Q: What is the target?

A: It is a BED-type domain-containing protein from an unclassified Rotaria, and the sequence may be just one domain of it. The binder is an antibody Fv. All structures and binding effects described here are predictions, with no measurement behind them.

Q: These are the starting sequences.

Target: MNQFKAETIKHCLLFEKSQYQIRKNEHPTTAKWWRAFGYPAQLNDNKEFQRIEGFISCYKCKNTQIYNKLSGTKRYKEHADKCFPILNITATISSSSTTTSSPSSTTSS

Starting design: VH: QVQLVQSGAEVKKPGSSVKVSCKASGGSSSDYAASWVRQAPGQGLEWMGRIYPLLDIINYAQKFQGRVTITADKSTSTAYMELSSLRSEDTAVYYCARLIASLVGGDYYAKIDVWGQGTAVTVSS VL: DIQMTQSPSSLSASVGDRVTITCRASQSVDYELSWYQQKPGKAPKLLIYAASTLQSGVPSRFSGSGSGTDFTLTITSLQPEDFATYYCQQNFSAPITFGQGTKVEIK

The predicted pose of the binder on its target:
Amino acid sequence: MNQFKAETIKHCLLFEKSQYQIRKNEHPTTAKWWRAFGYPAQLNDNKEFQRIEGFISCYKCKNTQIYNKLSGTKRYKEHADKCFPILNITATISSSSTTTSSPSSTTSS
Amino acid sequence: QVQLVQSGAEVKKPGSSVKVSCKASGGSSSDYAASWVRQAPGQGLEWMGRIYPLLDIINYAQKFQGRVTITADKSTSTAYMELSSLRSEDTAVYYCARLIASLVGGDYYAKIDVWGQGTAVTVSS
Amino acid sequence: DIQMTQSPSSLSASVGDRVTITCRASQSVDYELSWYQQKPGKAPKLLIYAASTLQSGVPSRFSGSGSGTDFTLTITSLQPEDFATYYCQQNFSAPITFGQGTKVEIK
Repeated sequence: MNQFKAETIKHCLLFEKSQYQIRKNEHPTTAKWWRAFGYPAQLNDNKEFQRIEGFISCYKCKNTQIYNKLSGTKRYKEHADKCFPILNITATISSSSTTTSSPSSTTSS
Repeated sequence: QVQLVQSGAEVKKPGSSVKVSCKASGGSSSDYAASWVRQAPGQGLEWMGRIYPLLDIINYAQKFQGRVTITADKSTSTAYMELSSLRSEDTAVYYCARLIASLVGGDYYAKIDVWGQGTAVTVSS
Repeated sequence: DIQMTQSPSSLSASVGDRVTITCRASQSVDYELSWYQQKPGKAPKLLIYAASTLQSGVPSRFSGSGSGTDFTLTITSLQPEDFATYYCQQNFSAPITFGQGTKVEIK
């Protein structure tokens, strides 16, 4: 088992897609930036994708960052807004559409 | 834009080695992999391996494992492919090529967008 | 290894004809499929990547379609400069593999 670095994982997700894919976090917190990130995973000998612990990867650009429970989330939010601007994850508190809270829209993009 | 310029043609004896160079010029140094592909006379294209110089990631096709060495010199933007224990079946044109990823829709896809001019290597007794 | 099989191996066509070349992968390559044109004595030239995306500078008469295992390159109005050999190539799984080529000749 090789020790991974974030840039190596990004490379593998871009260029070795048969062996490396991103898997959805099935137990996300309420943080909206989880819509932009998942867990990088490597195909194991049983033909199952096994999470590469300690990292998260952007679904779109494959940007990969160190992640653990102690990580600050500011970089993840900023990246998500850059890569998925329609998600509006770090919208200002003036977003009063949140105060009128329509039922959570099922239209995601 | 980016051009890949390879070293000149070579004639080699069986059992010897050849080292082909591939210098990138023009454009900016960007995040890409240098791939090596060969083509025997009258035949199709065969991938040999690649190097991603910024991360020192090297992949070899299993057929060439143990005989091929792919390296790069980042300071000169030059990649190298060395093939040892040459046989007459190694007679081919050897290409270097740039592999990059481009955004299409919501995902990145790989492409080989620039090829060197090729280096003819002839292995004969 | 993922084998790429092109059909036909060769064809003859006239200027102005519509030409269709198919490429089949032995297992899914998703959209990681490229098409190249190669003329004698020259390096391959990228035409299409991501199955259907036209490379910059390539004429719009070239188009690609398909996903998974079945892919098609189409030339809608063959021009004199299009007589060449065409290759498909998958970027999904190492080793990277090419189809055997399709030679398009003038009738």

Where is the site?

A: It spans helical residues E7, T8, H11, L14 and F15, loop residues E16 to S18 and Y59 to C61, and strand residues Q21 and K62. Target residues have no prefix, while H: and L: mark the antibody's heavy and light chains. Numbering is sequential along each chain.

Q: What do H:Y109H and L:F92M do together?

A: They are predicted to weaken binding. H:Y109 in CDR-H3 only grazes K17, while L:F92 in CDR-L3 packs against K17 and S18 and shares a backbone hydrogen bond with S18. The mutant has no reliable pose, so its contacts are unknown. The starting design remains the incumbent, the best so far, on which each mutant is built and judged.

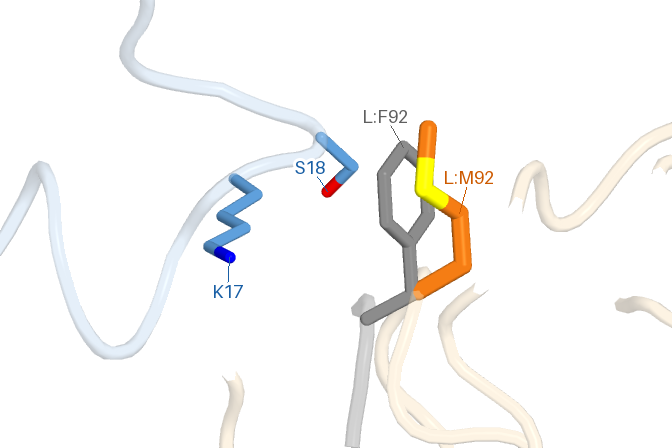
L:F92M beside K17 and S18, with the old side chain gray, the new one orange and target residues blue. These views use one predicted model apiece and draw its polar contacts as dashes; only those that persist from model to model count as bonds in the text.

Q: And H:N59F with L:F92T?

A: Computed binding goes down. H:N59 in CDR-H2 brushes E16, and the mutant cannot be placed with confidence. Threonine offers K17 and S18 less surface than phenylalanine, but either mutation could be responsible. Neither is kept.

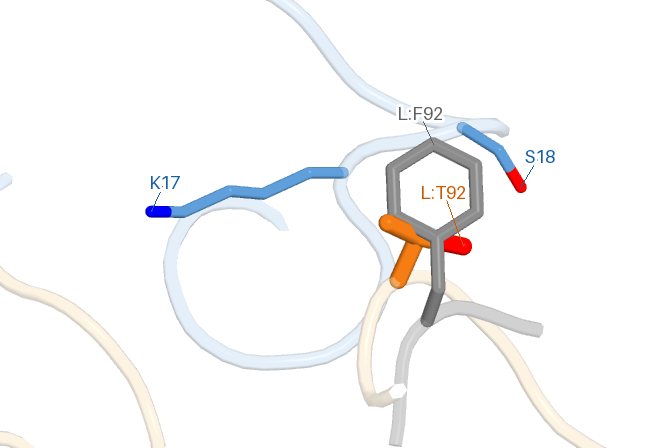
L:F92T with target K17 and S18.

Q: What about H:L103E with L:F92W?

A: Predicted affinity is higher. H:L103 in CDR-H3 packs against K60, and glutamate keeps that contact while adding a salt bridge. Tryptophan preserves the packing on K17 and S18 and the backbone pairing, and gains another hydrogen bond to S18. Both plausibly contribute, and both enter the incumbent.

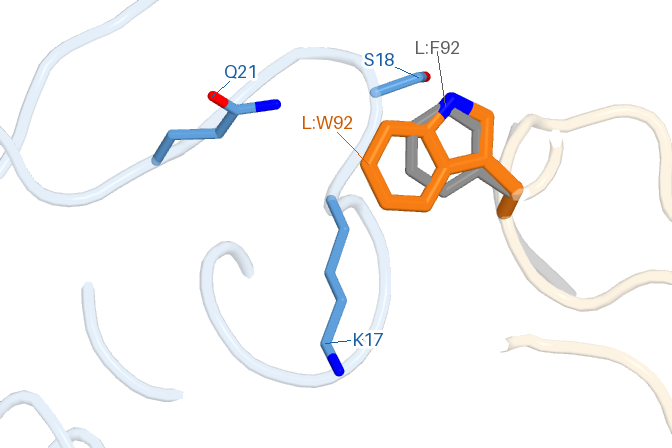
L:F92W near target K17, S18 and Q21.

Q: How does H:L99A fare?

A: It is expected to hurt badly. This CDR-H3 leucine rests against F15, and with alanine no dependable pose emerges. A methyl group is probably too small to cover the aromatic ring. Leucine stays.

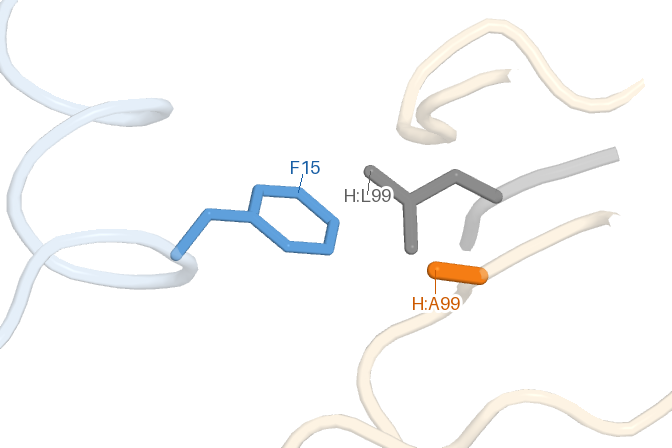
H:L99A next to target F15.

Q: What comes of H:I57D and H:D107Q?

A: Computed binding drops sharply. In the incumbent, H:I57 in CDR-H2 packs on H11, and H:D107 in CDR-H3 forms a salt bridge with K62. The pair puts a charge at a nonpolar contact and removes one from an ionic contact. The mutant's placement is uncertain, and both mutations are dropped.

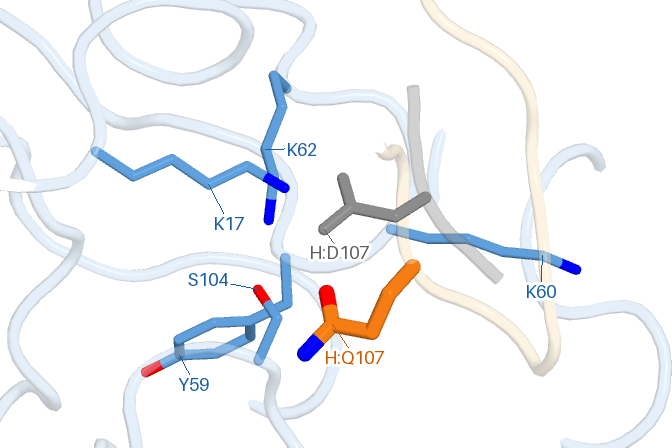
H:D107Q with target K17, Y59, K60 and K62.

Q: And H:R50Y?

A: Predicted affinity is far lower. H:R50 in CDR-H2 donates a hydrogen bond to the F15 backbone. Tyrosine gives no trustworthy pose, perhaps because a rigid ring cannot reproduce arginine's reach and bonding geometry. The incumbent holds.

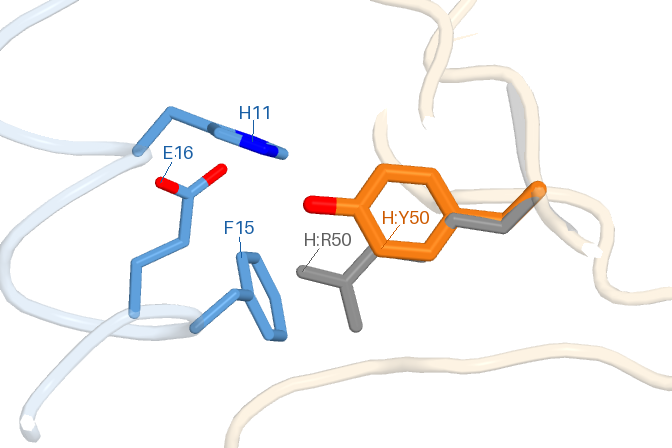
H:R50Y laid onto the earlier design's pose, beside target H11, F15 and E16.

Q: What happens with H:I57P and H:Y108W?

A: The pair is predicted to weaken binding. Proline loses isoleucine's contact with H11. In CDR-H3, H:Y108 packs on L14, K60 and C61, and its backbone hydrogen bonds to K17. Tryptophan retains all of this and adds a hydrogen bond to the K60 backbone. The pose shifts, giving H:D31 a salt bridge with K10 and bringing H:Y52 against F15. The gains apparently do not offset the losses, and neither mutation is kept.

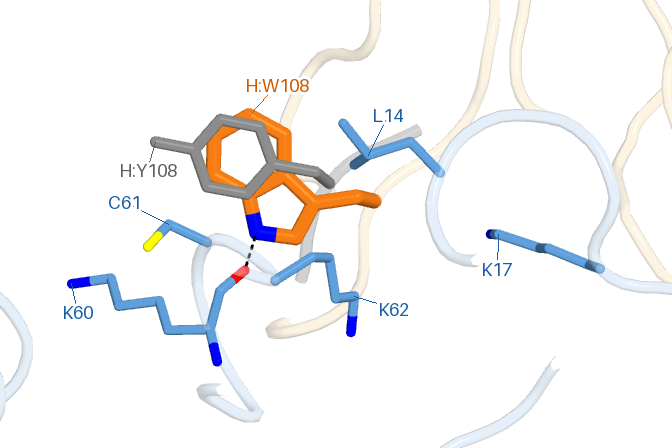
H:Y108W among target L14, K17, K60, C61 and K62.

Q: What does H:R50H do?

A: It is predicted to weaken binding severely, and leaves no convincing pose. Histidine is shorter than arginine and mostly uncharged, so it may be unable to supply the bond to the F15 backbone. Arginine remains.

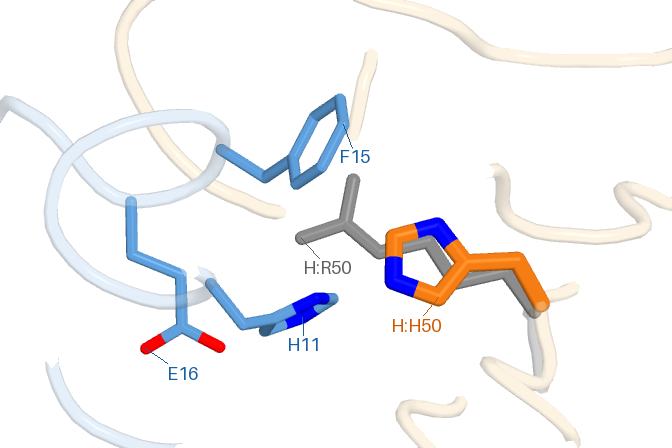
H:R50H near target H11, F15 and E16.

Q: How about H:L99I with H:D107K?

A: Computed binding goes down a long way. Isoleucine changes the shape of the side chain that meets F15, and lysine puts a positive charge where aspartate paired with K62. Repulsion is plausible, but the pose is unresolved and the two effects cannot be separated. Both are discarded.

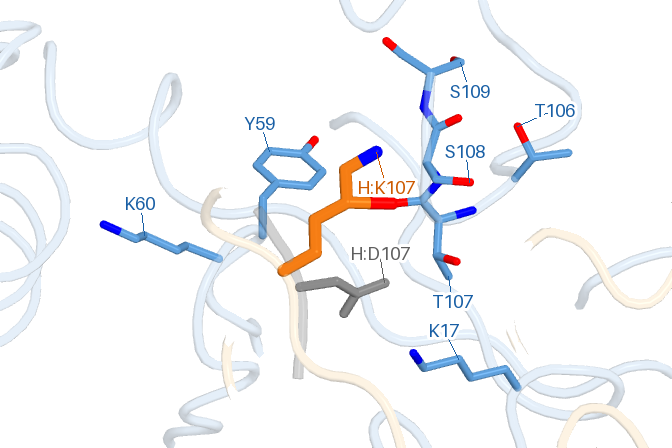
H:D107K with target K17, Y59 and K60.

Q: And H:A33L with H:Y52F?

A: These are expected to help. H:A33 in CDR-H1 makes no lasting target contact, whereas leucine reaches both H11 and F15. In CDR-H2, phenylalanine packs on H11 just as tyrosine does, so the hydroxyl looks dispensable. Fuller nonpolar coverage of the helix is a likely explanation, though neither mutation is tested alone. This mutant becomes the incumbent.

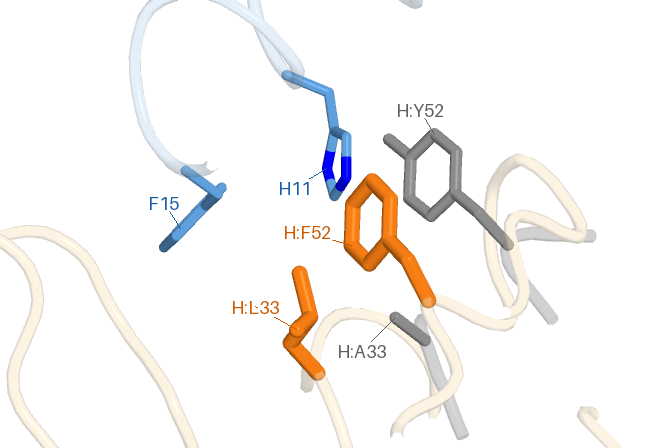
H:A33L and H:Y52F beside target H11 and F15.

Q: What follows from H:R50K and H:D107H?

A: Predicted affinity is lower. Lysine trades the hydrogen bond to the F15 backbone for a salt bridge with E16. Histidine loses the K62 salt bridge and finds no stable partner. The pose moves, and H:A101 comes off L14. The new ion pair seems insufficient compensation, and the incumbent stands.

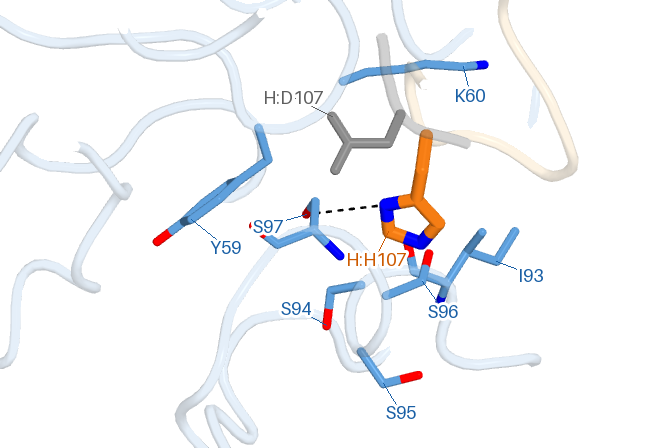
H:D107H with target Y59, K60 and the stretch from I93 to S97.

Q: What about L:Y31H?

A: Computed binding is essentially unchanged. Neither tyrosine nor histidine at this CDR-L1 position touches the target consistently, which fits the result. Tyrosine is retained.

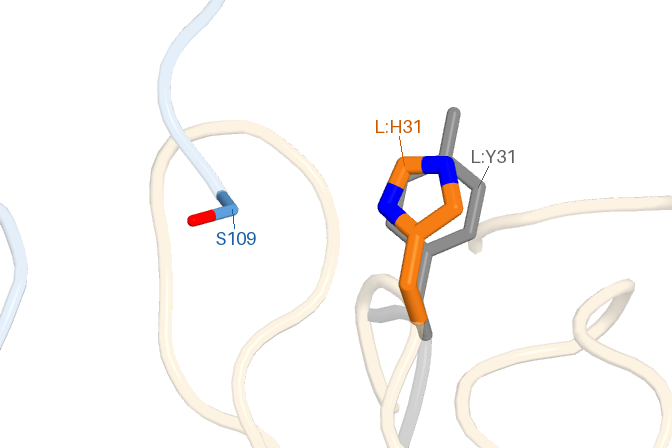
L:Y31H with target S109.

Q: And H:Y108D?

A: It is expected to hurt a great deal. Aspartate keeps the L14 contact and the backbone bond to K17, but loses tyrosine's packing on K60 and C61. The pose shifts and H:A101 leaves L14. Despite the nearby lysines, a short charged side chain seems unable to bridge the helix and loop. It is not adopted.

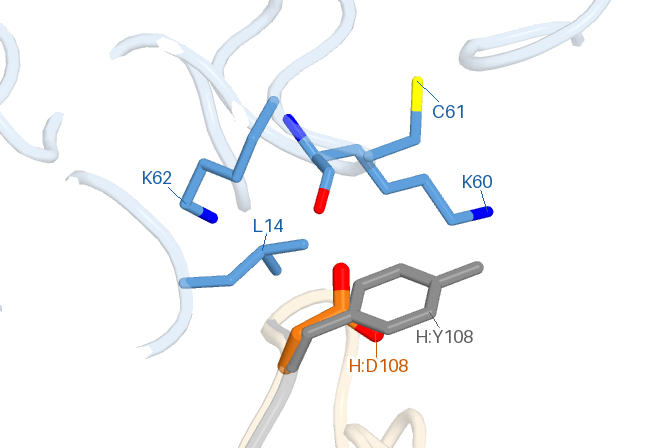
H:Y108D among target L14, K60, C61 and K62.

Q: How do H:D107V and L:D30T fare?

A: They are predicted to weaken binding. Valine cannot form the K62 salt bridge and makes no regular contact, and H:A101 parts from L14 as the pose changes. Position L:30 in CDR-L1 has no persistent contact with either residue, so the lost bridge is the likelier cause. The incumbent is unchanged.

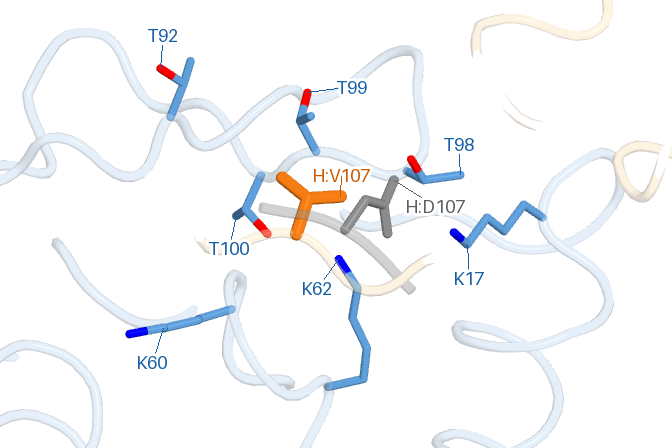
H:D107V with target K17, K60 and K62.

Q: What do H:I100P and L:D30S do?

A: Predicted affinity falls steeply, and the mutant has no well-defined pose. H:I100 only skims F15 and L:D30 has no steady partner, so the contacts do not explain the drop. Proline might distort CDR-H3 between H:L99 and H:A101, which both pack on F15. Neither mutation is carried forward.

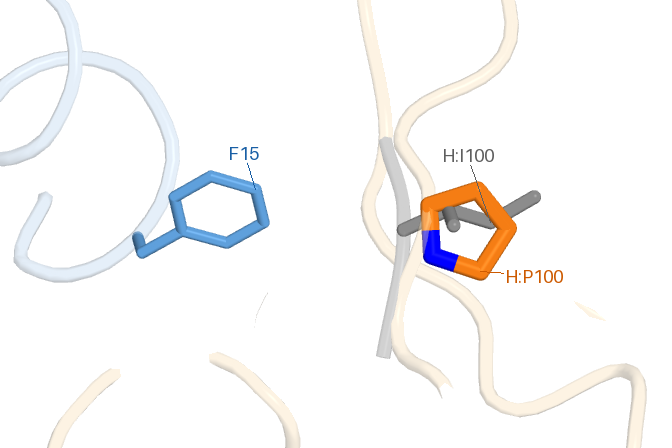
H:I100P beside target F15.

Q: What about H:Y108Q?

A: It is predicted to strengthen binding. Glutamine keeps the packing on L14 and C61 and the backbone bond to K17. It exchanges packing on K60 for packing on K62, and adds a hydrogen bond to the K60 backbone. Longer than aspartate and neutral, it appears to span the gap while offering a hydrogen bond donor. Tryptophan also bonds to that backbone, but its effect is entangled with H:I57P. H:Y108Q joins the incumbent.

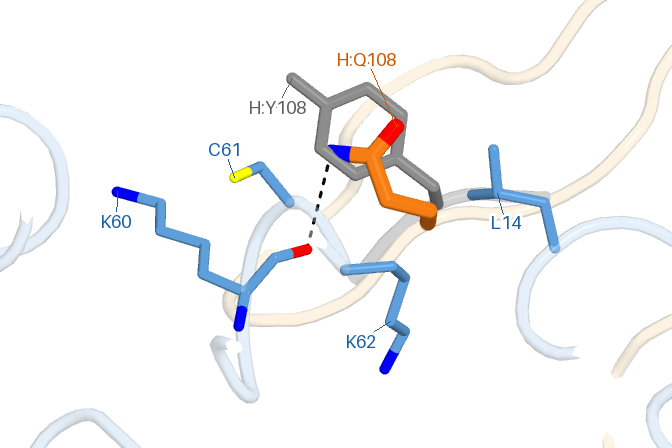
H:Y108Q among target L14, K60, C61 and K62.

Q: And H:F52L with L:S93E?

A: Computed binding is much lower. Leucine still packs on H11, and glutamate in CDR-L3 keeps serine's hydrogen bond to S18 while also packing against it. The contacts therefore give no clear reason. Losing an aromatic partner for H11 or crowding a charge against S18 could matter. Both mutations are left out.

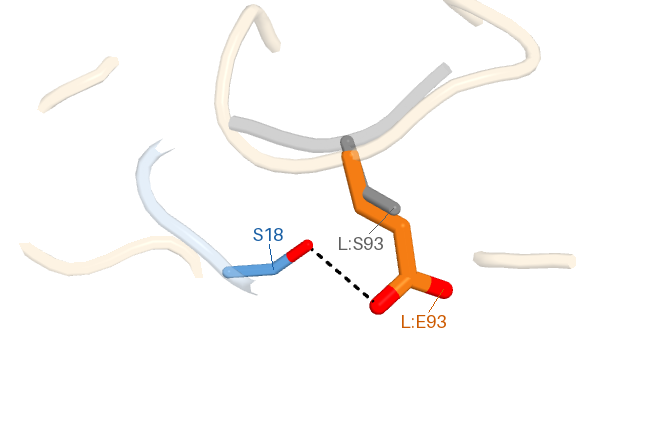
L:S93E next to target S18.

Q: Which design is best overall?

A: It is the one carrying H:A33L, H:Y52F, H:L103E, H:Y108Q and L:F92W. Its predicted affinity is far higher than the starting design's, though confidence in the modelled interface is only moderate.

Final design: VH: QVQLVQSGAEVKKPGSSVKVSCKASGGSSSDYLASWVRQAPGQGLEWMGRIFPLLDIINYAQKFQGRVTITADKSTSTAYMELSSLRSEDTAVYYCARLIASEVGGDQYAKIDVWGQGTAVTVSS VL: DIQMTQSPSSLSASVGDRVTITCRASQSVDYELSWYQQKPGKAPKLLIYAASTLQSGVPSRFSGSGSGTDFTLTITSLQPEDFATYYCQQNWSAPITFGQGTKVEIK

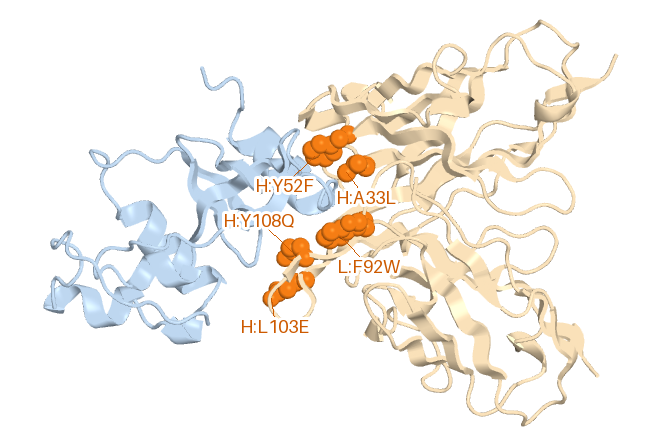
The final complex, with the target pale blue, the binder pale orange and side chains that differ from the start as orange spheres.

Q: What does this target want from a binder?

A: The predictions favor nonpolar coverage of the helix. H:L33, H:F52 and H:I57 meet H11, while H:L33, H:L99, H:A101 and H:A110 surround F15, and H:L55 rests on E7. Arginine is favored at H:50 for its bond to the F15 backbone.

Around the lysines, they favor acidic partners: H:E103 for K60, H:D107 for K62 and L:E32 for K17. At H:108, neutral glutamine is preferred, linking L14 to the K60 to K62 stretch. At K17 and S18, the favored arrangement is a large aromatic at L:92 beside a small serine at L:93.

The clearest things to avoid, each tested alone, are alanine at H:99, tyrosine or histidine at H:50, and aspartate at H:108. Paired mutations also argue, less directly, against removing the acid at H:107, placing proline at H:100, putting proline or aspartate at H:57, and combining leucine at H:52 with glutamate at L:93.